The target is glutathione S-transferase.

Target sequence: MLTLYEFSKSGNCYKIRLLLNQLQLPYVRVEKNILKGETRTPEFLSLNPNGRLPVVQIESGDVLVESNSILFYFAEGTNYLPEDQLGRQQVLQWMFFEQYNLEPNVGSVRFWFMQDKTEDDPEWPNIKKKKEKGYEALHVMEKHLGGVQEKYFVQNRYTIADIALYAYAHVATEGGFELLNFPNIQQWLKNVESQPNYLLISA

Starting minibinder sequence: RSADDLEREADDAFLRAFRAFLRLREFGGDGRLLRLFARNQGPLRRILRSRRRAGATKFEIFSALYAFLRELAR

Modelled complex:
Amino acid sequence: MLTLYEFSKSGNCYKIRLLLNQLQLPYVRVEKNILKGETRTPEFLSLNPNGRLPVVQIESGDVLVESNSILFYFAEGTNYLPEDQLGRQQVLQWMFFEQYNLEPNVGSVRFWFMQDKTEDDPEWPNIKKKKEKGYEALHVMEKHLGGVQEKYFVQNRYTIADIALYAYAHVATEGGFELLNFPNIQQWLKNVESQPNYLLISA
Amino acid sequence: RSADDLEREADDAFLRAFRAFLRLREFGGDGRLLRLFARNQGPLRRILRSRRRAGATKFEIFSALYAFLRELAR
Repeated sequence: MLTLYEFSKSGNCYKIRLLLNQLQLPYVRVEKNILKGETRTPEFLSLNPNGRLPVVQIESGDVLVESNSILFYFAEGTNYLPEDQLGRQQVLQWMFFEQYNLEPNVGSVRFWFMQDKTEDDPEWPNIKKKKEKGYEALHVMEKHLGGVQEKYFVQNRYTIADIALYAYAHVATEGGFELLNFPNIQQWLKNVESQPNYLLISA
Repeated sequence: RSADDLEREADDAFLRAFRAFLRLREFGGDGRLLRLFARNQGPLRRILRSRRRAGATKFEIFSALYAFLRELAR
């Protein structure tokens, strides 16, 4: 039985639930509250020394960490990851884009708003800067989708690149991002949401 | 502290967080929604409390408060 250690509100953890549900792989959810320091206990740090979520323990007892790497592990040999060398590289490049350009800005602003913080918080100037960088990431995504005229990011196929990008893009408005100027992203969100066994982040 | 005091403090903190959200959303605007926010604290608190008691999430409440201010701005 797969065990998913997660913070249920996290987009990074949602990536794993969405893929596992679409693969119809059963798993057990174990909630860890990041806001109460539950990923910083000696017990959790023995599981993941980086103190982050998600963490998946597989039936062998091996532990998988890093959300986009976990997606890659489960997508291997499935339709959610291309078999060809170029398609695999293109999936990976978008997953690195997500991890470096999208999540640290869009996800961080959303997480800041999840906490009881206000404009007098010392991070407020950085939140404004992350909003600018988040829009830069959204523009890159928008241009790509418009340029290829495809329903999805890689080879006109629903892949883990889409799952990774969708996780924070679809809740970007929770961080105050406006999507009105991003019609290709808006259509792409609907395409992802039309996939079989789609799961809401709130589920 | 009484339960009423805790609720008022939670409402105040929520509305301050919503104000930050509104400022990010209105970046580069003329400040009209922020002025309406300041002038309409009573109705905003009523919407907040009504939606919270109905089980709405934080973002659902933010959306309701924003929609209210947008309607006032028309």

Every structure and binding effect described here is computed rather than measured.

## Round 1: A17N

A17, on the binder's first helix, only grazes target residues F113, K117 and T118. A17N is computed to be favorable and becomes the running best. The asparagine rests against the target's D116 and hydrogen-bonds to the K117 backbone, which probably turns a loose approach into a specific attachment.

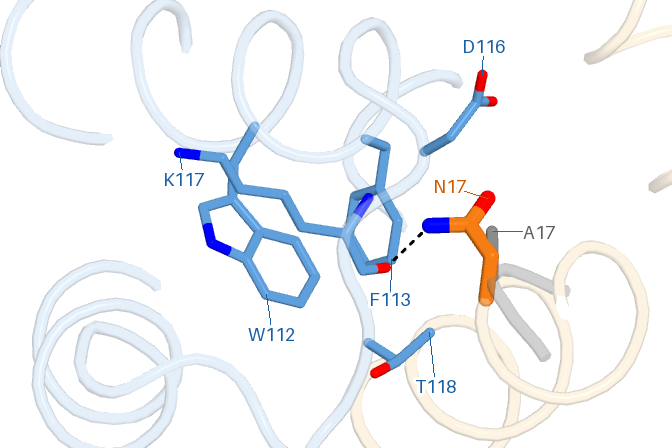
A17N, with the old side chain gray, the new one orange, and target residues including D116 and K117 blue. Here and below, any dashes link polar atoms that lie close in one sampled model; a bond that most other predictions lack is treated as absent in the text.

## Round 2: F21I and F59I

These mutations replace two aromatic rings: F21 on helix 1 meets the target's F113, G175 and G176, and F59 on helix 3 meets its F113, M114 and E174. The pair is predicted to be severely damaging and is dropped. No reliable bound structure emerges. Branched isoleucine may be a poor substitute for flat rings around F113, though the two effects cannot be separated.

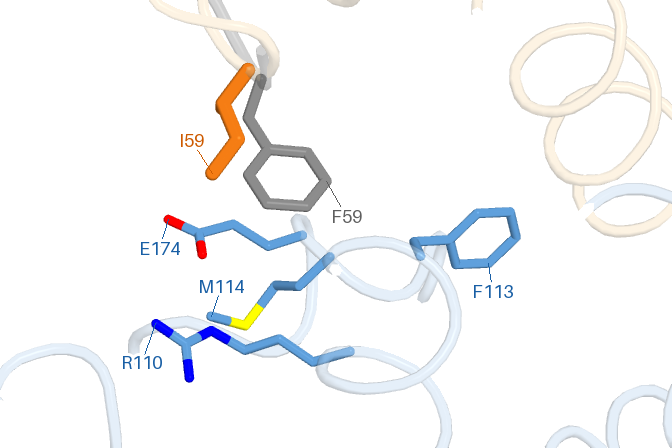
F59I, overlaid on the earlier complex, near target residues F113, M114 and E174.

## Round 3: F59L

F59L alone exchanges the ring touching the target's F113, M114 and E174 for an aliphatic side chain. This variant is expected to be a far weaker binder, so F59 stays. Its placement on the target is uncertain, but the result suggests that hydrophobicity alone is not enough here.

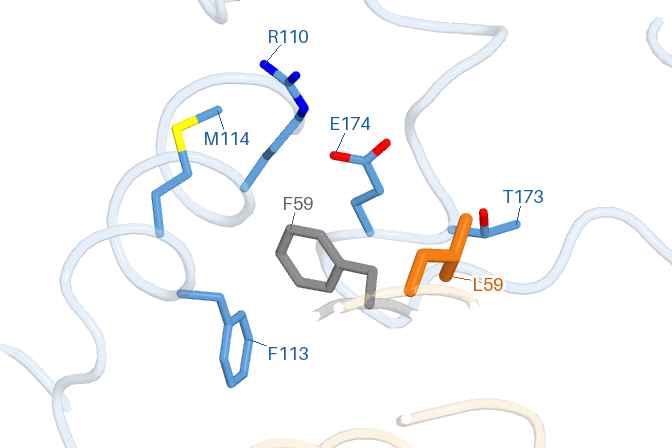
F59L beside target residues F113, M114 and E174.

## Round 4: R23I and F59Y

R23I removes a helix 1 arginine that lies against the target's W124 and pairs with E119, while F59Y adds a hydroxyl to the ring beside F113, M114 and E174. Together they are computed to be highly unfavorable, and neither is kept. New contacts cannot be assigned with confidence. The lost salt bridge, a poorly accommodated hydroxyl, or both could be responsible.

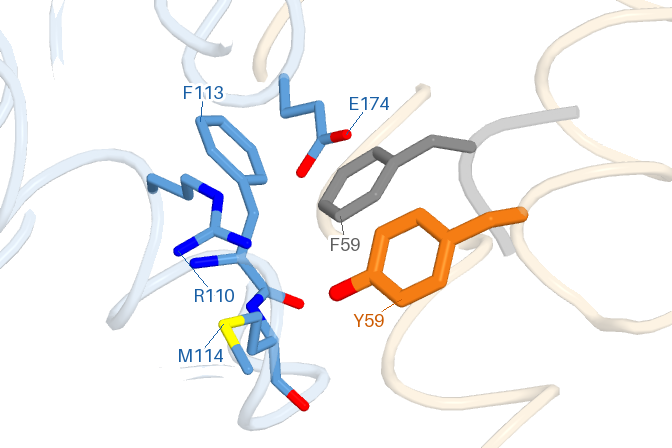
F59Y, superimposed on the earlier complex, with target residues F113, M114 and E174.

## Round 5: R23F and L24E

R23F and L24E alter neighbors on helix 1. R23 contacts the target's E119 and W124, and L24 nestles among its F113, W124, I127, K128 and K131. The combination is expected to hurt badly and is set aside. No dependable arrangement is found. Burying a carboxylate among largely nonpolar groups is a plausible cost, although R23F may contribute.

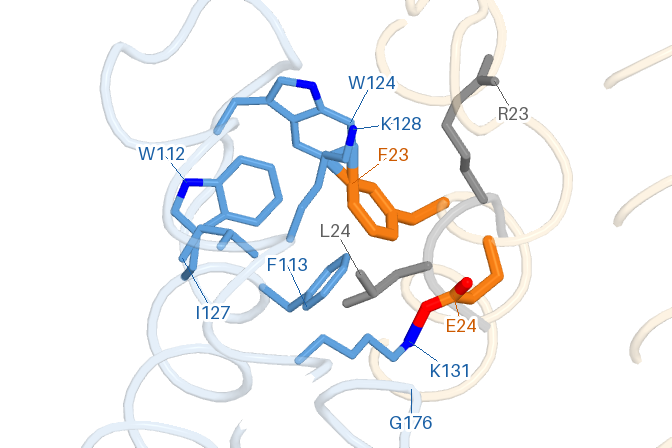
R23F and L24E near target residues F113, W124, I127 and K131.

## Round 6: N17I

N17I replaces the amide that touches the target's D116 and bonds to the K117 backbone. The mutation is predicted to be very damaging, and N17 remains. The binder cannot be placed reliably, perhaps because isoleucine's side chain has no hydrogen bond to offer this target loop.

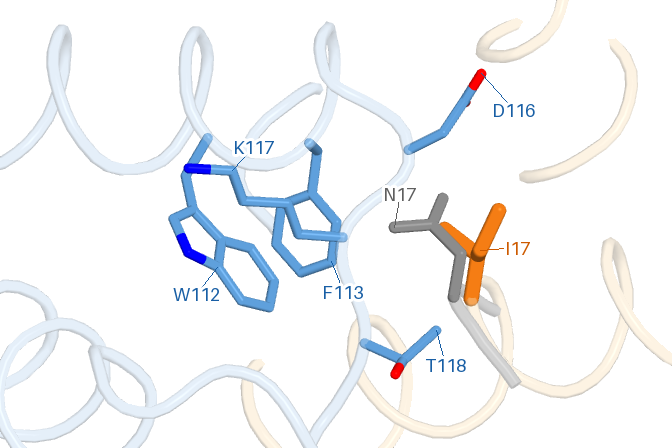
N17I beside target residues D116, K117 and T118.

## Round 7: F21W

F21W enlarges the helix 1 ring that lies over the target's F113, G175 and G176. Computed to be strongly favorable, it joins the running best. The tryptophan retains contact with F113 and G176 and hydrogen-bonds to the target backbone at T173 and E174, although binder R25 loses its packing against E178. The indole probably suits this site because it combines a broad face with an NH donor for backbone carbonyls.

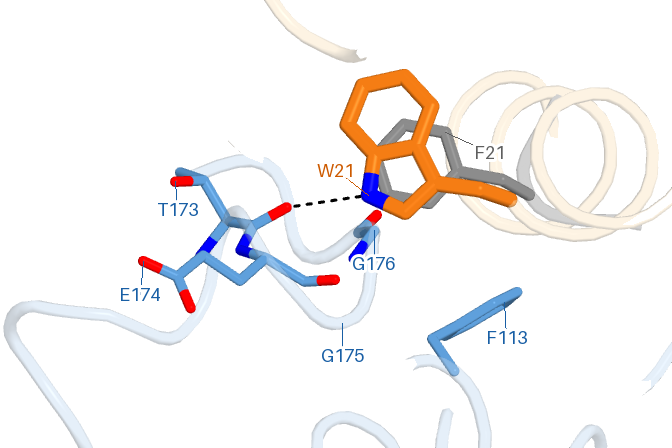
F21W with target residues F113, T173, E174 and G176.

## Round 8: R16L and F59L

R16L changes a helix 1 residue leaning on the target's T118, and F59L changes the ring against F113, M114 and E174. The result is expected to be a much weaker binder and is discarded. It yields no trustworthy complex. Given round 3, F59L could account for the loss, leaving the effect of R16L unknown.

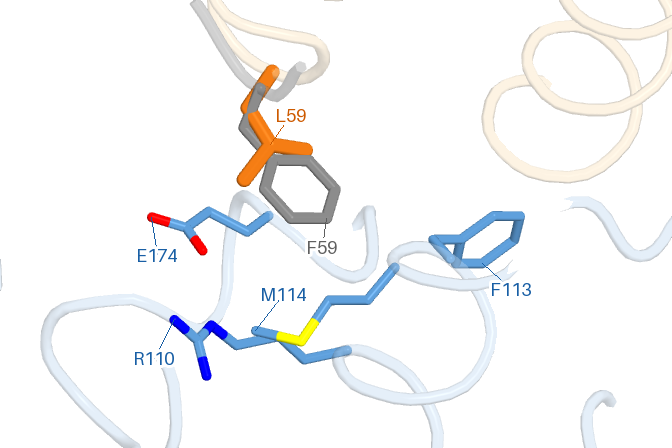
F59L near target residues R110, F113, M114 and E174.

## Round 9: N17L

N17L puts a similarly sized hydrocarbon where asparagine meets the target's D116 and K117 backbone. It is expected to hurt greatly, so the running best stands. Leucine touches the target's F113, D116 and T118 but makes no hydrogen bond. Binder A20 trades W112 and F113 for T118, which binder R16 no longer reaches. The amide apparently helps position the helix in a way that nonpolar contact cannot.

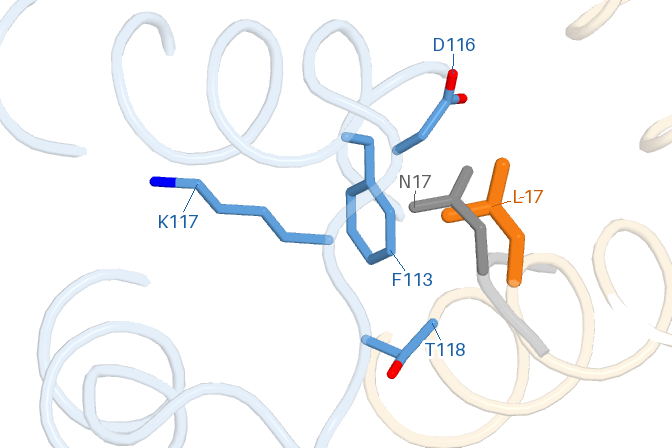
N17L among target residues F113, D116, K117 and T118.

## Round 10: R23Y and F27D

R23Y replaces the arginine engaging the target's E119 and W124, and F27D replaces a binder loop residue resting on the target's K131. The pair is predicted to be advantageous, and both are carried forward. Y23 gives up the salt bridge and lies against W124 and K128, while D27 keeps the K131 contact and adds a salt bridge to it. Either the aromatic packing or the new charge pair could supply the gain, since neither mutation is tested alone.

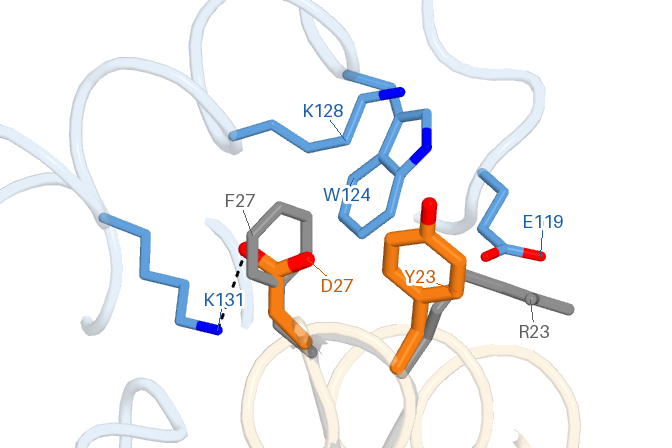
R23Y and F27D with target residues E119, W124, K128 and K131.

## Round 11: L24S

L24S shortens the side chain seated among the target's F113, W124, K128 and K131. This is computed to be very unfavorable, and leucine is retained. Serine preserves the backbone hydrogen bond to K131 and adds another bond to it, but the packing disappears. Binder A20 also loses the target's W112 and F113, and binder W21 loses G175. New polar contacts, including one from binder E26 to target E178, seem unable to repay the loss of hydrophobic burial.

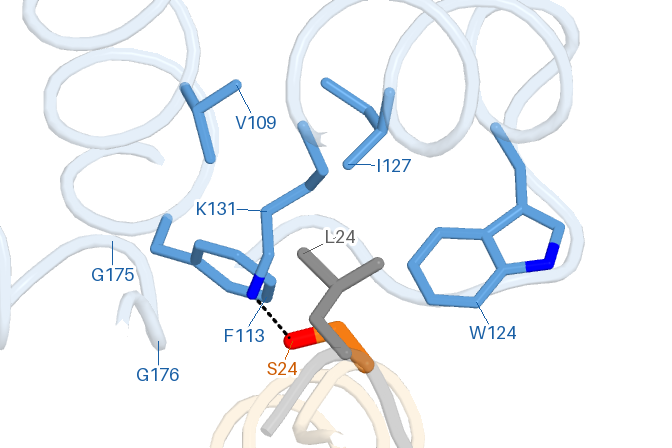
L24S amid target residues F113, W124, I127 and K131.

## Round 12: F59R

F59R introduces a positive charge where the ring meets the target's F113, M114 and E174. Predicted to be highly damaging, it is not adopted. Arginine touches only E174 and forms no salt bridge with it. Losing the nonpolar contacts with F113 and M114 is the likely cost.

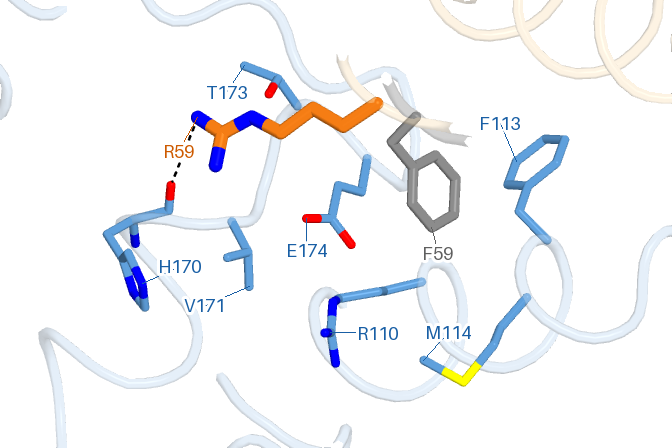
F59R near target residues R110, F113, M114 and E174.

## Round 13: W21F and K58R

W21F removes the indole bonded to the target backbone at T173 and E174. K58R changes a helix 3 lysine that bonds to the target's F113 backbone and pairs with D116. The double mutant is expected to be a far weaker binder and goes no further. Ring packing and the salt bridge survive, but both positions lose their hydrogen bonds to the backbone. Round 7 points to W21F as a cause, while the share of K58R is unresolved.

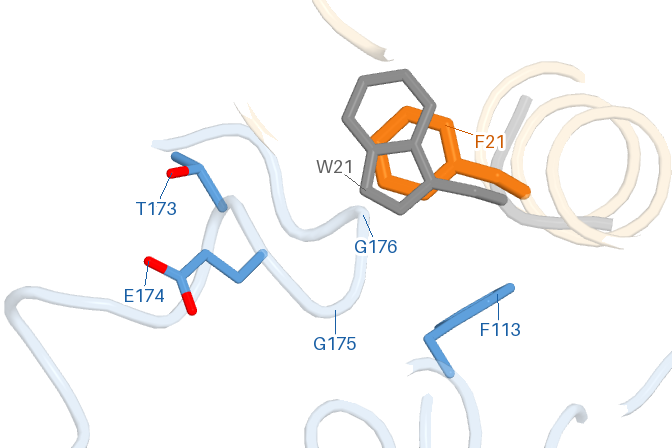
W21F beside target residues F113, T173, E174 and G176.

## Round 14: R25K

R25K swaps one cation for another on helix 1, where arginine touches the target's G176 and pairs with E178. The mutation is predicted to be tolerated, with no clear gain, so R25 stays. Lysine makes the same contacts, suggesting that either positive group serves.

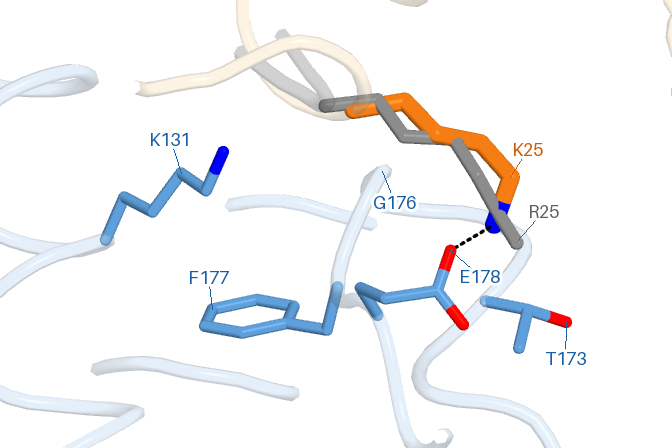
R25K with target residues G176, F177 and E178.

## Round 15: R19K

R19K alters the helix 1 residue that forms a salt bridge with the target's E119. The effect is computed to be about neutral, and the running best keeps R19. Lysine maintains the bridge, which probably explains the tolerance. Binder W21 and D27 lose their packing against the target's G175 and K131, respectively, at little apparent cost.

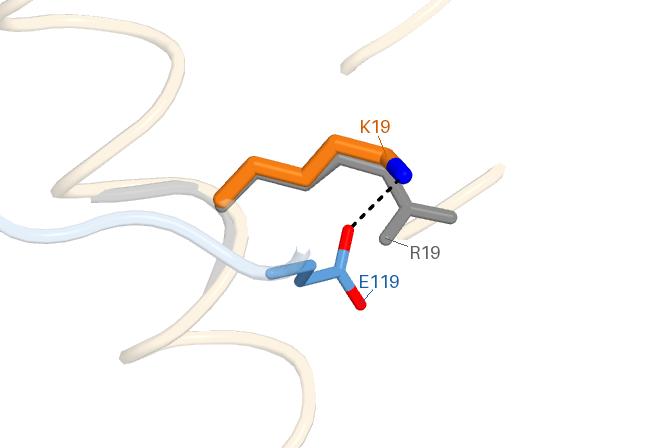
R19K and target residue E119.

## Round 16: N17Y

N17Y sets a large ring in place of the amide contacting the target's D116 and K117 backbone. It is expected to hurt severely and is left behind. The bound geometry is uncertain. Tyrosine can form hydrogen bonds, but its hydroxyl probably lies too far out to reproduce the one asparagine makes.

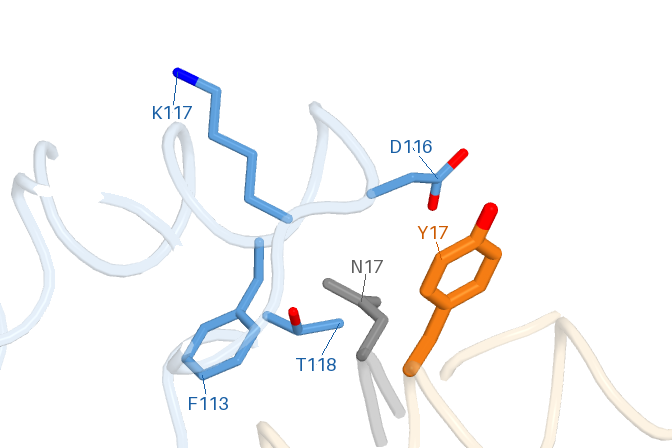
N17Y near target residues F113, D116, K117 and T118.

## Round 17: F59V

F59V trims the side chain reaching the target's F113, M114 and E174. The mutation is computed to be unfavorable, and F59 is kept. Valine contacts only E174, and binder W21 loses its hydrogen bond to that residue's backbone, so the ring may also steady nearby contacts. The contacts do not explain why valine costs less than leucine or arginine.

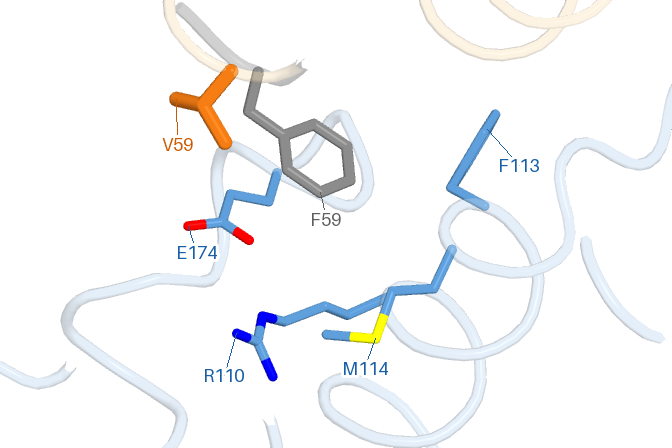
F59V beside target residues F113, M114 and E174.

## Round 18: R19E and L24R

R19E reverses the charge paired with the target's E119, and L24R puts a charge where leucine meets F113, W124, K128 and K131. Together they are predicted to be very damaging, leaving the running best unchanged. No convincing complex results. Repulsion from E119 and a cation forced into a lysine-lined nonpolar pocket are both plausible causes.

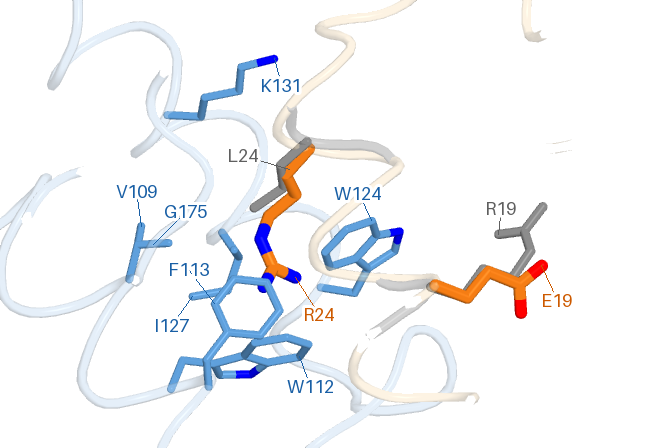
The R19E and L24R variant, overlaid on the earlier complex, with target residues F113, W124, I127 and K131.

## What the target wants

The overall best design comes from round 10 and carries A17N, F21W, R23Y and F27D. It is expected to be a far stronger binder than the start, and its interface is modelled with confidence.

Final sequence: RSADDLEREADDAFLRNFRAWLYLREDGGDGRLLRLFARNQGPLRRILRSRRRAGATKFEIFSALYAFLRELAR

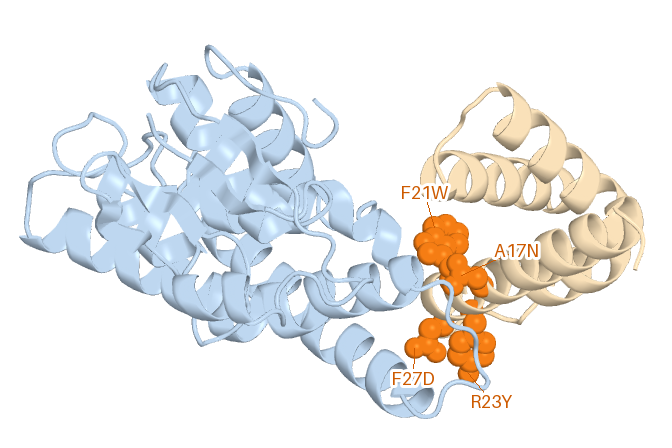
The final complex, with the target pale blue, the binder pale orange, and side chains that differ from the start as orange spheres.

The predictions favor a binder that surrounds the target's F113 with nonpolar side chains: W21, L24 and F59, alongside the unvaried A20. Phenylalanine fares best at position 59, and leucine at 24. They also favor side chains that hydrogen-bond to the target's backbone, with a compact amide at 17 and an indole at 21.

Around this core, binder R19, R25, D27 and K58 pair with the target's E119, E178, K131 and D116, respectively. Lysine serves about as well as arginine at 19 and 25, while Y23 and D27 are supported only as a pair. The predictions argue against hydrophobic or bulky replacements at 17, small polar or charged residues at 24, and removal of the ring at 59, even where a replacement makes contacts of its own.